# Side-chain replacements in a minibinder against an aminoglycoside phosphotransferase domain-containing protein

The starting design is an 89-residue minibinder that lays four strands against strands and adjoining loops of its target, an aminoglycoside phosphotransferase domain-containing protein from Herpotrichiellaceae. All structures and outcomes here are computed predictions, untested by experiment.

Target sequence: MCRTTQAKKIITSLKAIPLRPQYHMENSPKFGLRRPLDGLTYKFHLEGGDAKESVYVRSDSAVKMIFDRDFGWSIWDDPDLSASRTLLGRVWDVPVINQGDRPPEGVWVSRKADKSYVYILEYLE

Starting binder sequence: MKIEKLTKEEALKIASKIKGKELKKENIKDLEVFDEKNMFIINIIEKTKDGKTINMVFAVPKGTDIDSVAKKGKVLYEDEDGKEIPVLQ

Modelled complex:
Amino acid sequence: MCRTTQAKKIITSLKAIPLRPQYHMENSPKFGLRRPLDGLTYKFHLEGGDAKESVYVRSDSAVKMIFDRDFGWSIWDDPDLSASRTLLGRVWDVPVINQGDRPPEGVWVSRKADKSYVYILEYLE
Amino acid sequence: MKIEKLTKEEALKIASKIKGKELKKENIKDLEVFDEKNMFIINIIEKTKDGKTINMVFAVPKGTDIDSVAKKGKVLYEDEDGKEIPVLQ
């Protein structure tokens, strides 16, 4: 993940992902990724699916959290989860083989340029 | 004294003990210590003389005696120029 620009003018997201989800009166955020550096928290909602087929989406962007066969529960920059997607981060204190049906709480790491950032995944319920 | 608060200097010594080798201060570009509920998290960015960047993340349970950190601390994450390096369990 070497790119700082996620909001490219790419028309791959013309298919509507609701900006304000009307289909989800109960779709409150499930968990947050809190950055201890400054306390910023990115919240994620369950978009659909079950168990390891679940897809979570960040409330303020099209960033998605999925279970990937190679990386485990991981965060990606592509709303369509295409083959050109870029890995933004993943959990590091839970080996992939030990991960279960939901994103594990723990220490998550992402990279931006030449620096790694630490996040803590915490369930809101 | 138990590890209840970590200075950056103390964190570097602790990381060196966990890693099993001395991490030299002159190579450190950034060192952050996060005081979480049950652990300290130490994030270190090291720049080698040939320009490579090494990122390491360590976890240390709170209450660990400083002489026990090599056994109780963990390397959670390591990369070299963005390429993940397997961490020892």

Binder F34, I41, V57, L76 and Y77 cover a largely nonpolar surface that includes target P36, L37, W92, V107, V109 and V118. Binder N43 and N55 hydrogen-bond to the backbone of target S116. Around them, acidic binder residues form salt bridges: D30 and E32 with target K115, E36 with target R34, D79 with target R111, and E84 with target R90. Each round makes replacements in the best binder so far, called the reference.

Round 1. F34V leaves predicted affinity about the same. The smaller valine, on the first strand, still meets target P36 and V118 but no longer reaches L37, and binder E32 loses its salt bridge. An aromatic ring appears dispensable here. The starting design remains the reference.

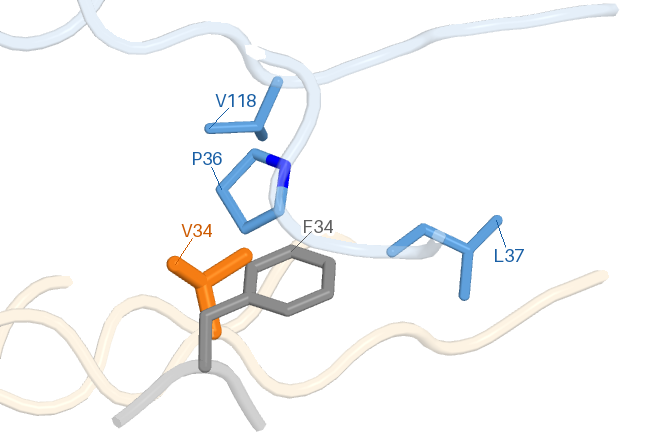
F34V beside target P36, L37 and V118, with the old side chain gray, the new one orange and target residues blue. Only one of the repeated predictions is pictured each time, with dashes for its possible hydrogen bonds; the discussion ignores those that don't recur across predictions.

Round 2. N43L/Y77Q/G82E is strongly disfavored by the calculation, which finds no reliable binding arrangement. Leucine cannot make the side-chain hydrogen bond from binder N43 to target S116, and glutamine lacks the ring that covered target W92 and V109. Either loss could matter, but the three replacements cannot be separated.

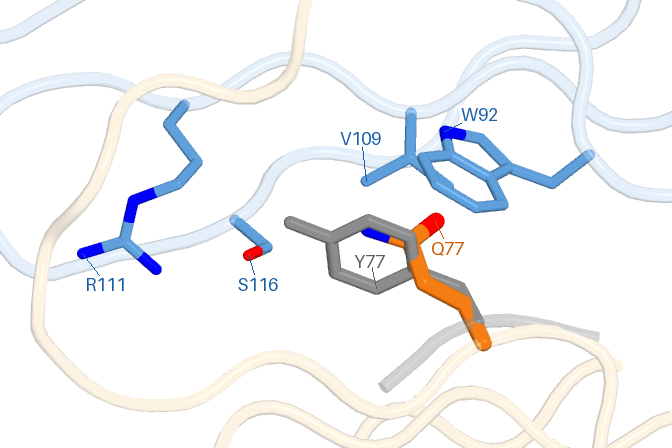
Y77Q overlaid on the reference pose, with target W92, V109, R111 and S116.

Round 3. E32K/N55A/D79E is expected to hurt badly. It puts a positive charge where the binder paired with target K115, removes hydrogen bonds to target S116, and lengthens the acid facing target R111. Repulsion and lost bonding are plausible causes, though the modelled complex is too uncertain to confirm them.

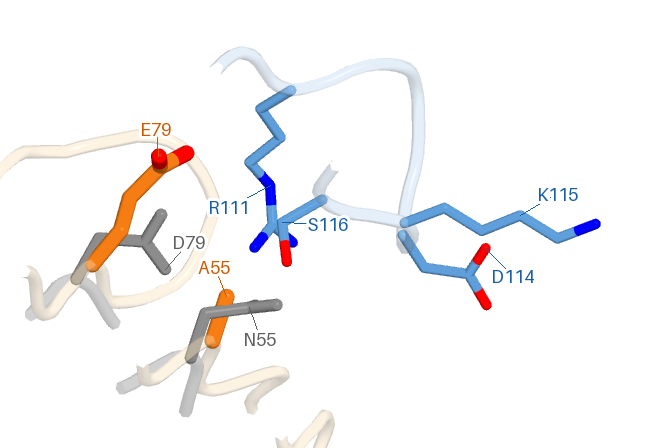
N55A/D79E near target R111, D114, K115 and S116.

Round 4. With E36H alone, predicted affinity is far lower and the binder has no dependable placement. The original loop glutamate forms a salt bridge with target R34 and rests against target P36 and I120. Histidine offers no negative charge, which suggests that this pairing is an important anchor.

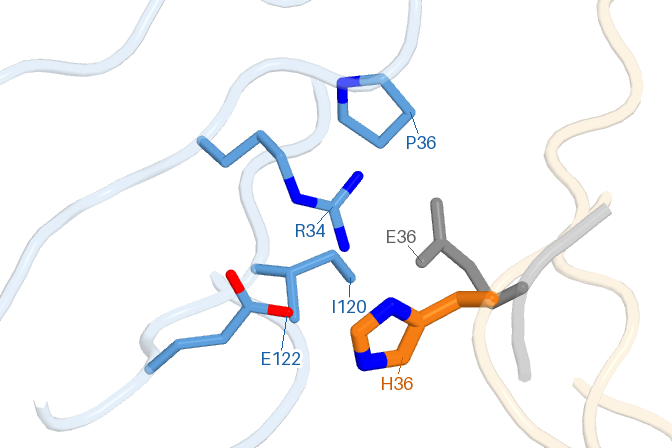
E36H overlaid on the reference pose, with target R34, P36, I120 and E122.

Round 5. The calculation heavily disfavors F34H/N43Q/L76H/D79E and yields no trustworthy pose. Polar histidines replace nonpolar side chains that lay against target P36, L37, V118 and V107, while the partners of target S116 and R111 each grow by one carbon. Poorer packing and misplaced polar groups may both contribute.

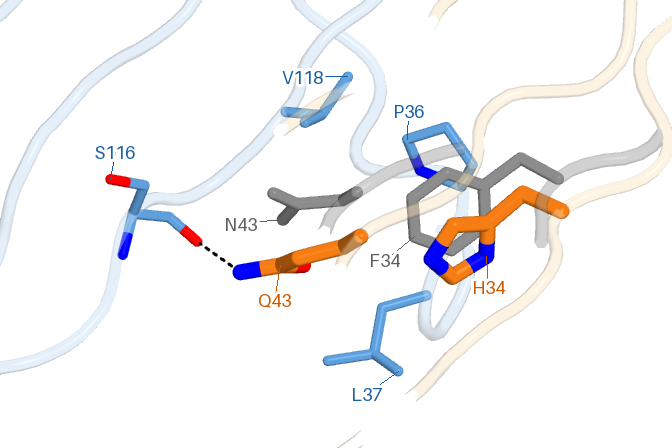
F34H/N43Q near target P36, L37, S116 and V118.

Round 6. E32D/M39F/L76I/Q89N is computed to be roughly neutral and is not kept. The shorter D32 gives up the salt bridge to target K115, and I76 retains target V107 but not D93. Binder positions 39 and 89 lose contacts that were already marginal. Binder N43 also loses its bond to target S116, and the contacts do not explain why these losses cost so little.

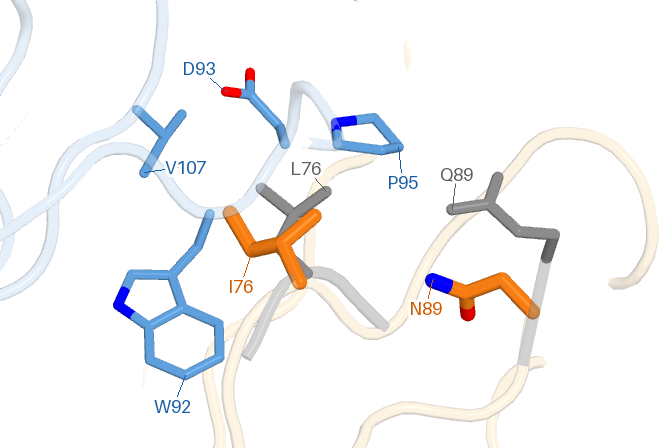
L76I/Q89N near target W92, D93, P95 and V107.

Round 7. I45D is favored by the calculation and enters the reference. The isoleucine, on the second strand, lay against target K115, whereas aspartate hydrogen-bonds to both the backbone and side chain of target S116. The binder shifts, gaining a backbone hydrogen bond from T53 to target R111 while E84 leaves target R90 and W92. The added polar bonds probably outweigh the losses.

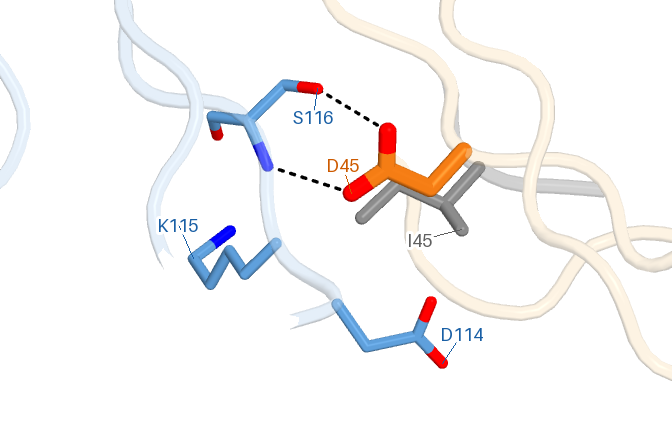
I45D beside target D114, K115 and S116.

Round 8. Predicted affinity is much lower for D45I/V57I/S68Y, which cannot be docked with confidence. The reversion removes the new bonds to target S116, I57 adds bulk beside target V118, and binder S68 had no consistent contact. Since the starting design accommodates I45, the reversion alone seems an unlikely explanation.

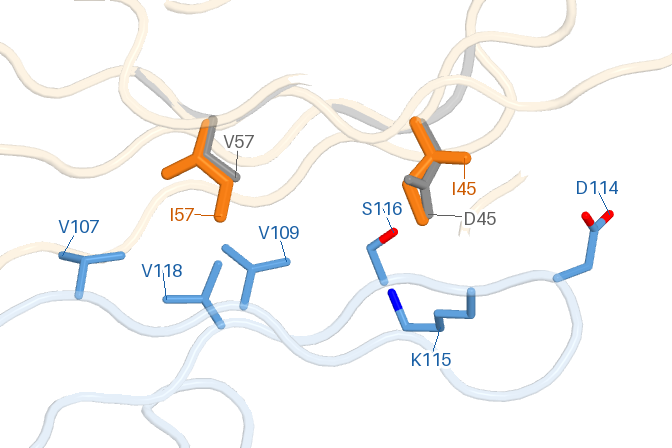
D45I/V57I overlaid on the reference pose, with target V107, V109, K115, S116 and V118.

Round 9. Y77V makes little difference to predicted affinity, and the reference keeps its tyrosine. Valine, on the fourth strand, loses the ring's contacts with target W92 and V109, and the binder moves. That packing appears not to be essential in this background.

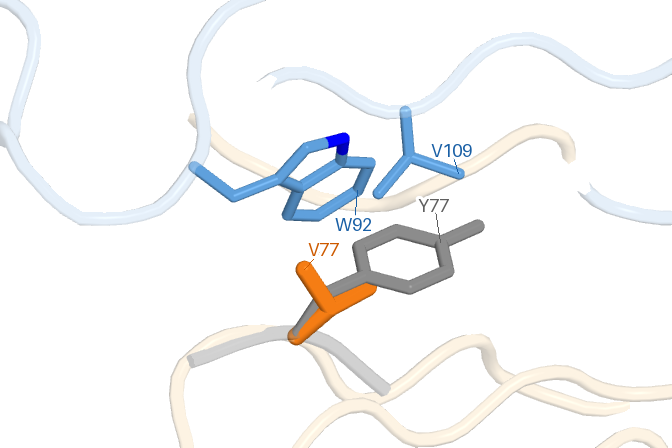
Y77V beside target W92 and V109.

Round 10. F34Y/V60I/D79G is expected neither to help nor to hurt, so the reference stands. Y34 covers target P36, L37 and V118 as phenylalanine did, binder position 60 stays out of steady contact, and glycine forfeits the salt bridge to target R111. In the shifted pose, binder I41 regains target V118, which may offset some lost polar contacts.

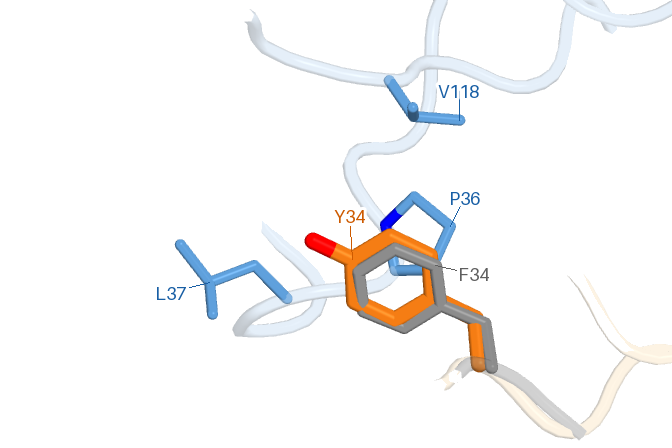
F34Y beside target P36, L37 and V118.

Round 11. F34Y/D45I/N55Y has higher predicted affinity and becomes the reference. Binder positions 45 and 55 surrender their hydrogen bonds to target S116, but Y55, on the third strand, spreads across target R111, D114 and K115. Y34 preserves the existing ring contacts. As the binder resettles, I41, V57 and Y77 gain packing, while D30 and E32 release target K115. Broader packing may account for the gain, though no single replacement can be credited.

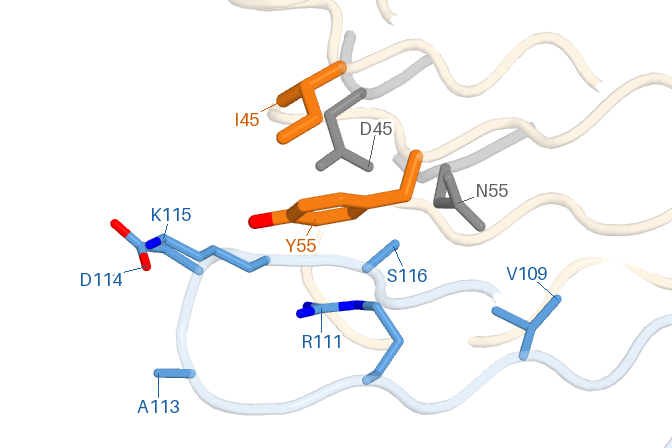
D45I/N55Y near target V109, R111, D114, K115 and S116.

Round 12. K29Q/E36K/Y55S/Q89E is sharply disfavored by the calculation, leaving no credible complex. Lysine reverses the charge facing target R34, and serine removes the ring lying on target R111, D114 and K115. The other two positions only grazed the target. Harm from the charge reversal would agree with round 4, but it is not isolated here.

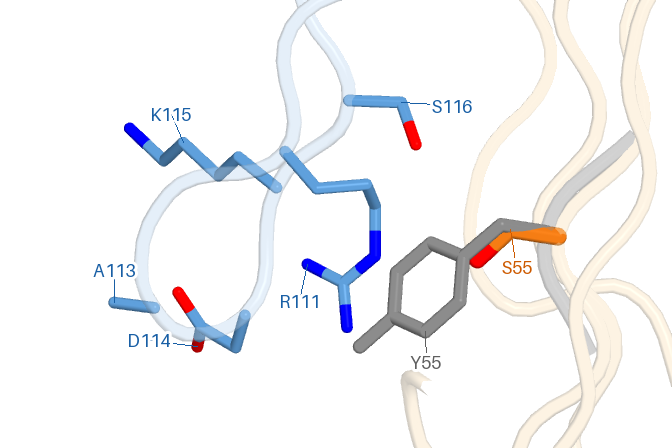
Y55S overlaid on the reference pose, with target R111, D114, K115 and S116.

Round 13. D30E/I45Q/D50S/Y55N is expected to help, and all four replacements carry forward. The longer E30 reaches target K115 to form a salt bridge. Q45 and N55 both hydrogen-bond to the backbone of target D114, and binder K47 gains a salt bridge with its side chain. S50 makes no lasting contact. Amides can donate hydrogen bonds to exposed backbone carbonyls, so together these residues seem to suit this target loop better than the previous packing did.

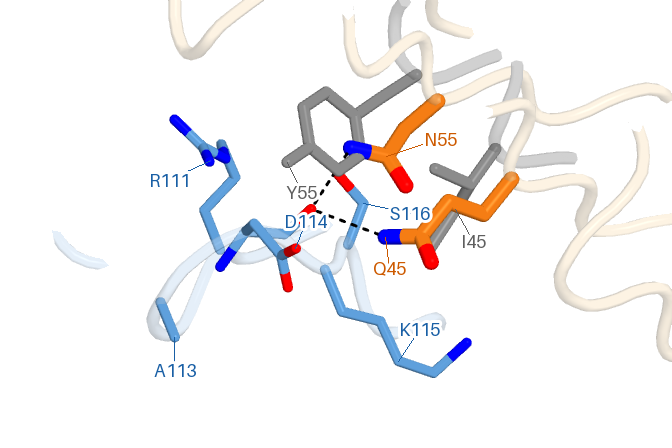
I45Q/Y55N near target R111, A113, D114, K115 and S116.

Round 14. Under N43I/Q45I/L76Y/G82A, predicted affinity falls steeply and the binder's position becomes uncertain. The isoleucines remove side-chain hydrogen bonds to the target backbone at S116 and D114. Tyrosine may crowd target D93 and V107, and alanine may strain the binder loop whose backbone bonds to target R111. The share of each is unknown.

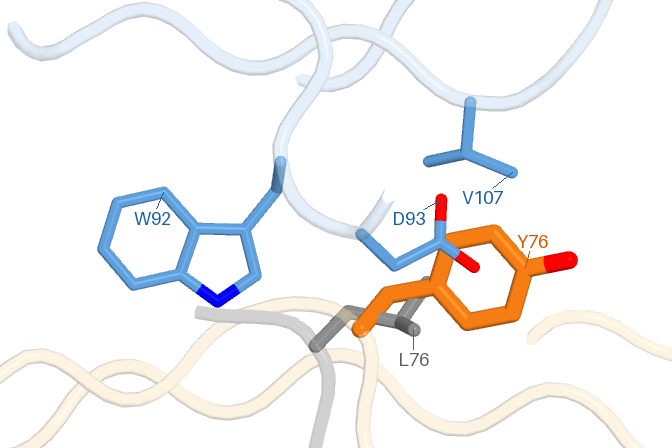
L76Y beside target W92, D93 and V107.

Round 15. E30A/E32S/Y34W/E84D is expected to hurt greatly, and no convincing pose emerges. Both acids paired with target K115 disappear, a larger ring faces target P36, L37 and V118, and the partner of target R90 shortens. The round 11 design manages without either K115 salt bridge, so their loss may not be the whole cause.

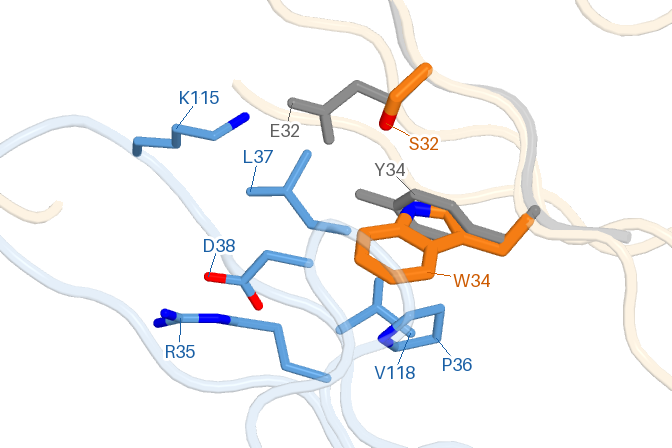
E32S/Y34W overlaid on the reference pose, with target P36, L37, K115 and V118.

Round 16. The calculation disfavors N43S. Asparagine, on the second strand, bonds to the backbone of target S116 and lies against V118, whereas serine only brushes them. The binder shifts and loses salt bridges to target D114 and R90. Although binder N55 picks up a bond to the S116 backbone, serine seems too short to hold the same arrangement.

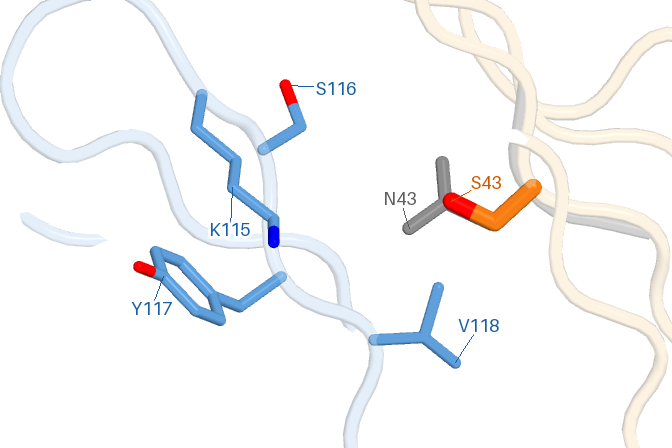
N43S beside target K115, S116, Y117 and V118.

Round 17. Predicted affinity is lower with E30D/M39I/L76I. D30 keeps the salt bridge to target K115 but loses its packing there, while I39 and I76 contact the target much as their predecessors did. The pose moves, and binder K29 replaces K47 as the partner of target D114. These modest contact changes do not clearly explain the decline.

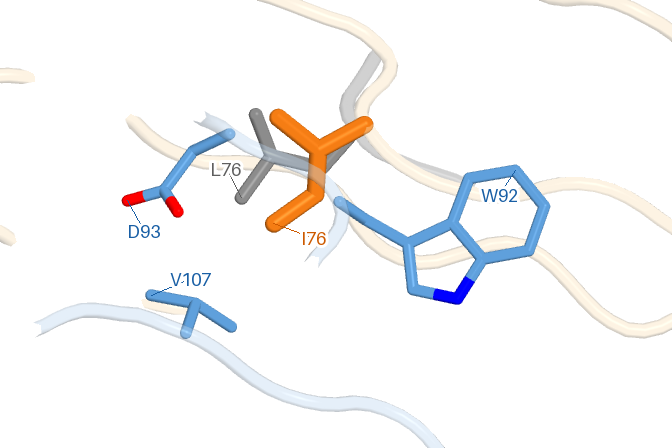
L76I beside target W92, D93 and V107.

The best design overall is the reference from round 13. It differs from the start by D30E/F34Y/I45Q/D50S, position 55 having returned to asparagine. The calculation strongly favors it over the starting design and models its interface with confidence.

Final binder sequence: MKIEKLTKEEALKIASKIKGKELKKENIKELEVYDEKNMFIINIQEKTKSGKTINMVFAVPKGTDIDSVAKKGKVLYEDEDGKEIPVLQ

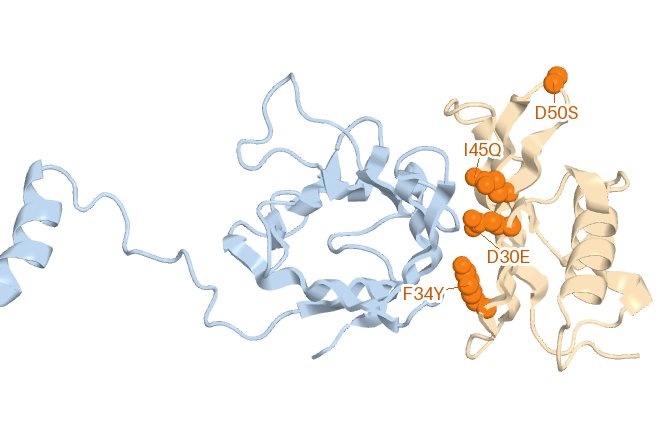
The final complex, with the target pale blue, the binder pale orange and side chains that differ from the start as orange spheres.

Against this target, the predictions favor a nonpolar center bordered by amides and complementary charges. Binder Y34, I41, V57 and L76 cover target P36, L37, V107 and V118, and valine is tolerated at binder position 34 or 77. Amides at binder positions 43, 45 and 55 engage the target backbone at S116 and D114, supported by binder K47. Acids at binder positions 30, 32, 36, 79 and 84 meet target K115, R34, R111 and R90, although several of these bridges appear expendable. Single replacements argue most clearly for keeping E36 and N43 and for a hydrogen-bonding side chain at position 45, at least alongside N55. The predictions disfavor removing the acid at 36 or shortening the amide at 43 and, with less certainty about the cause, combinations that strip polar contacts while enlarging residues in the nonpolar center.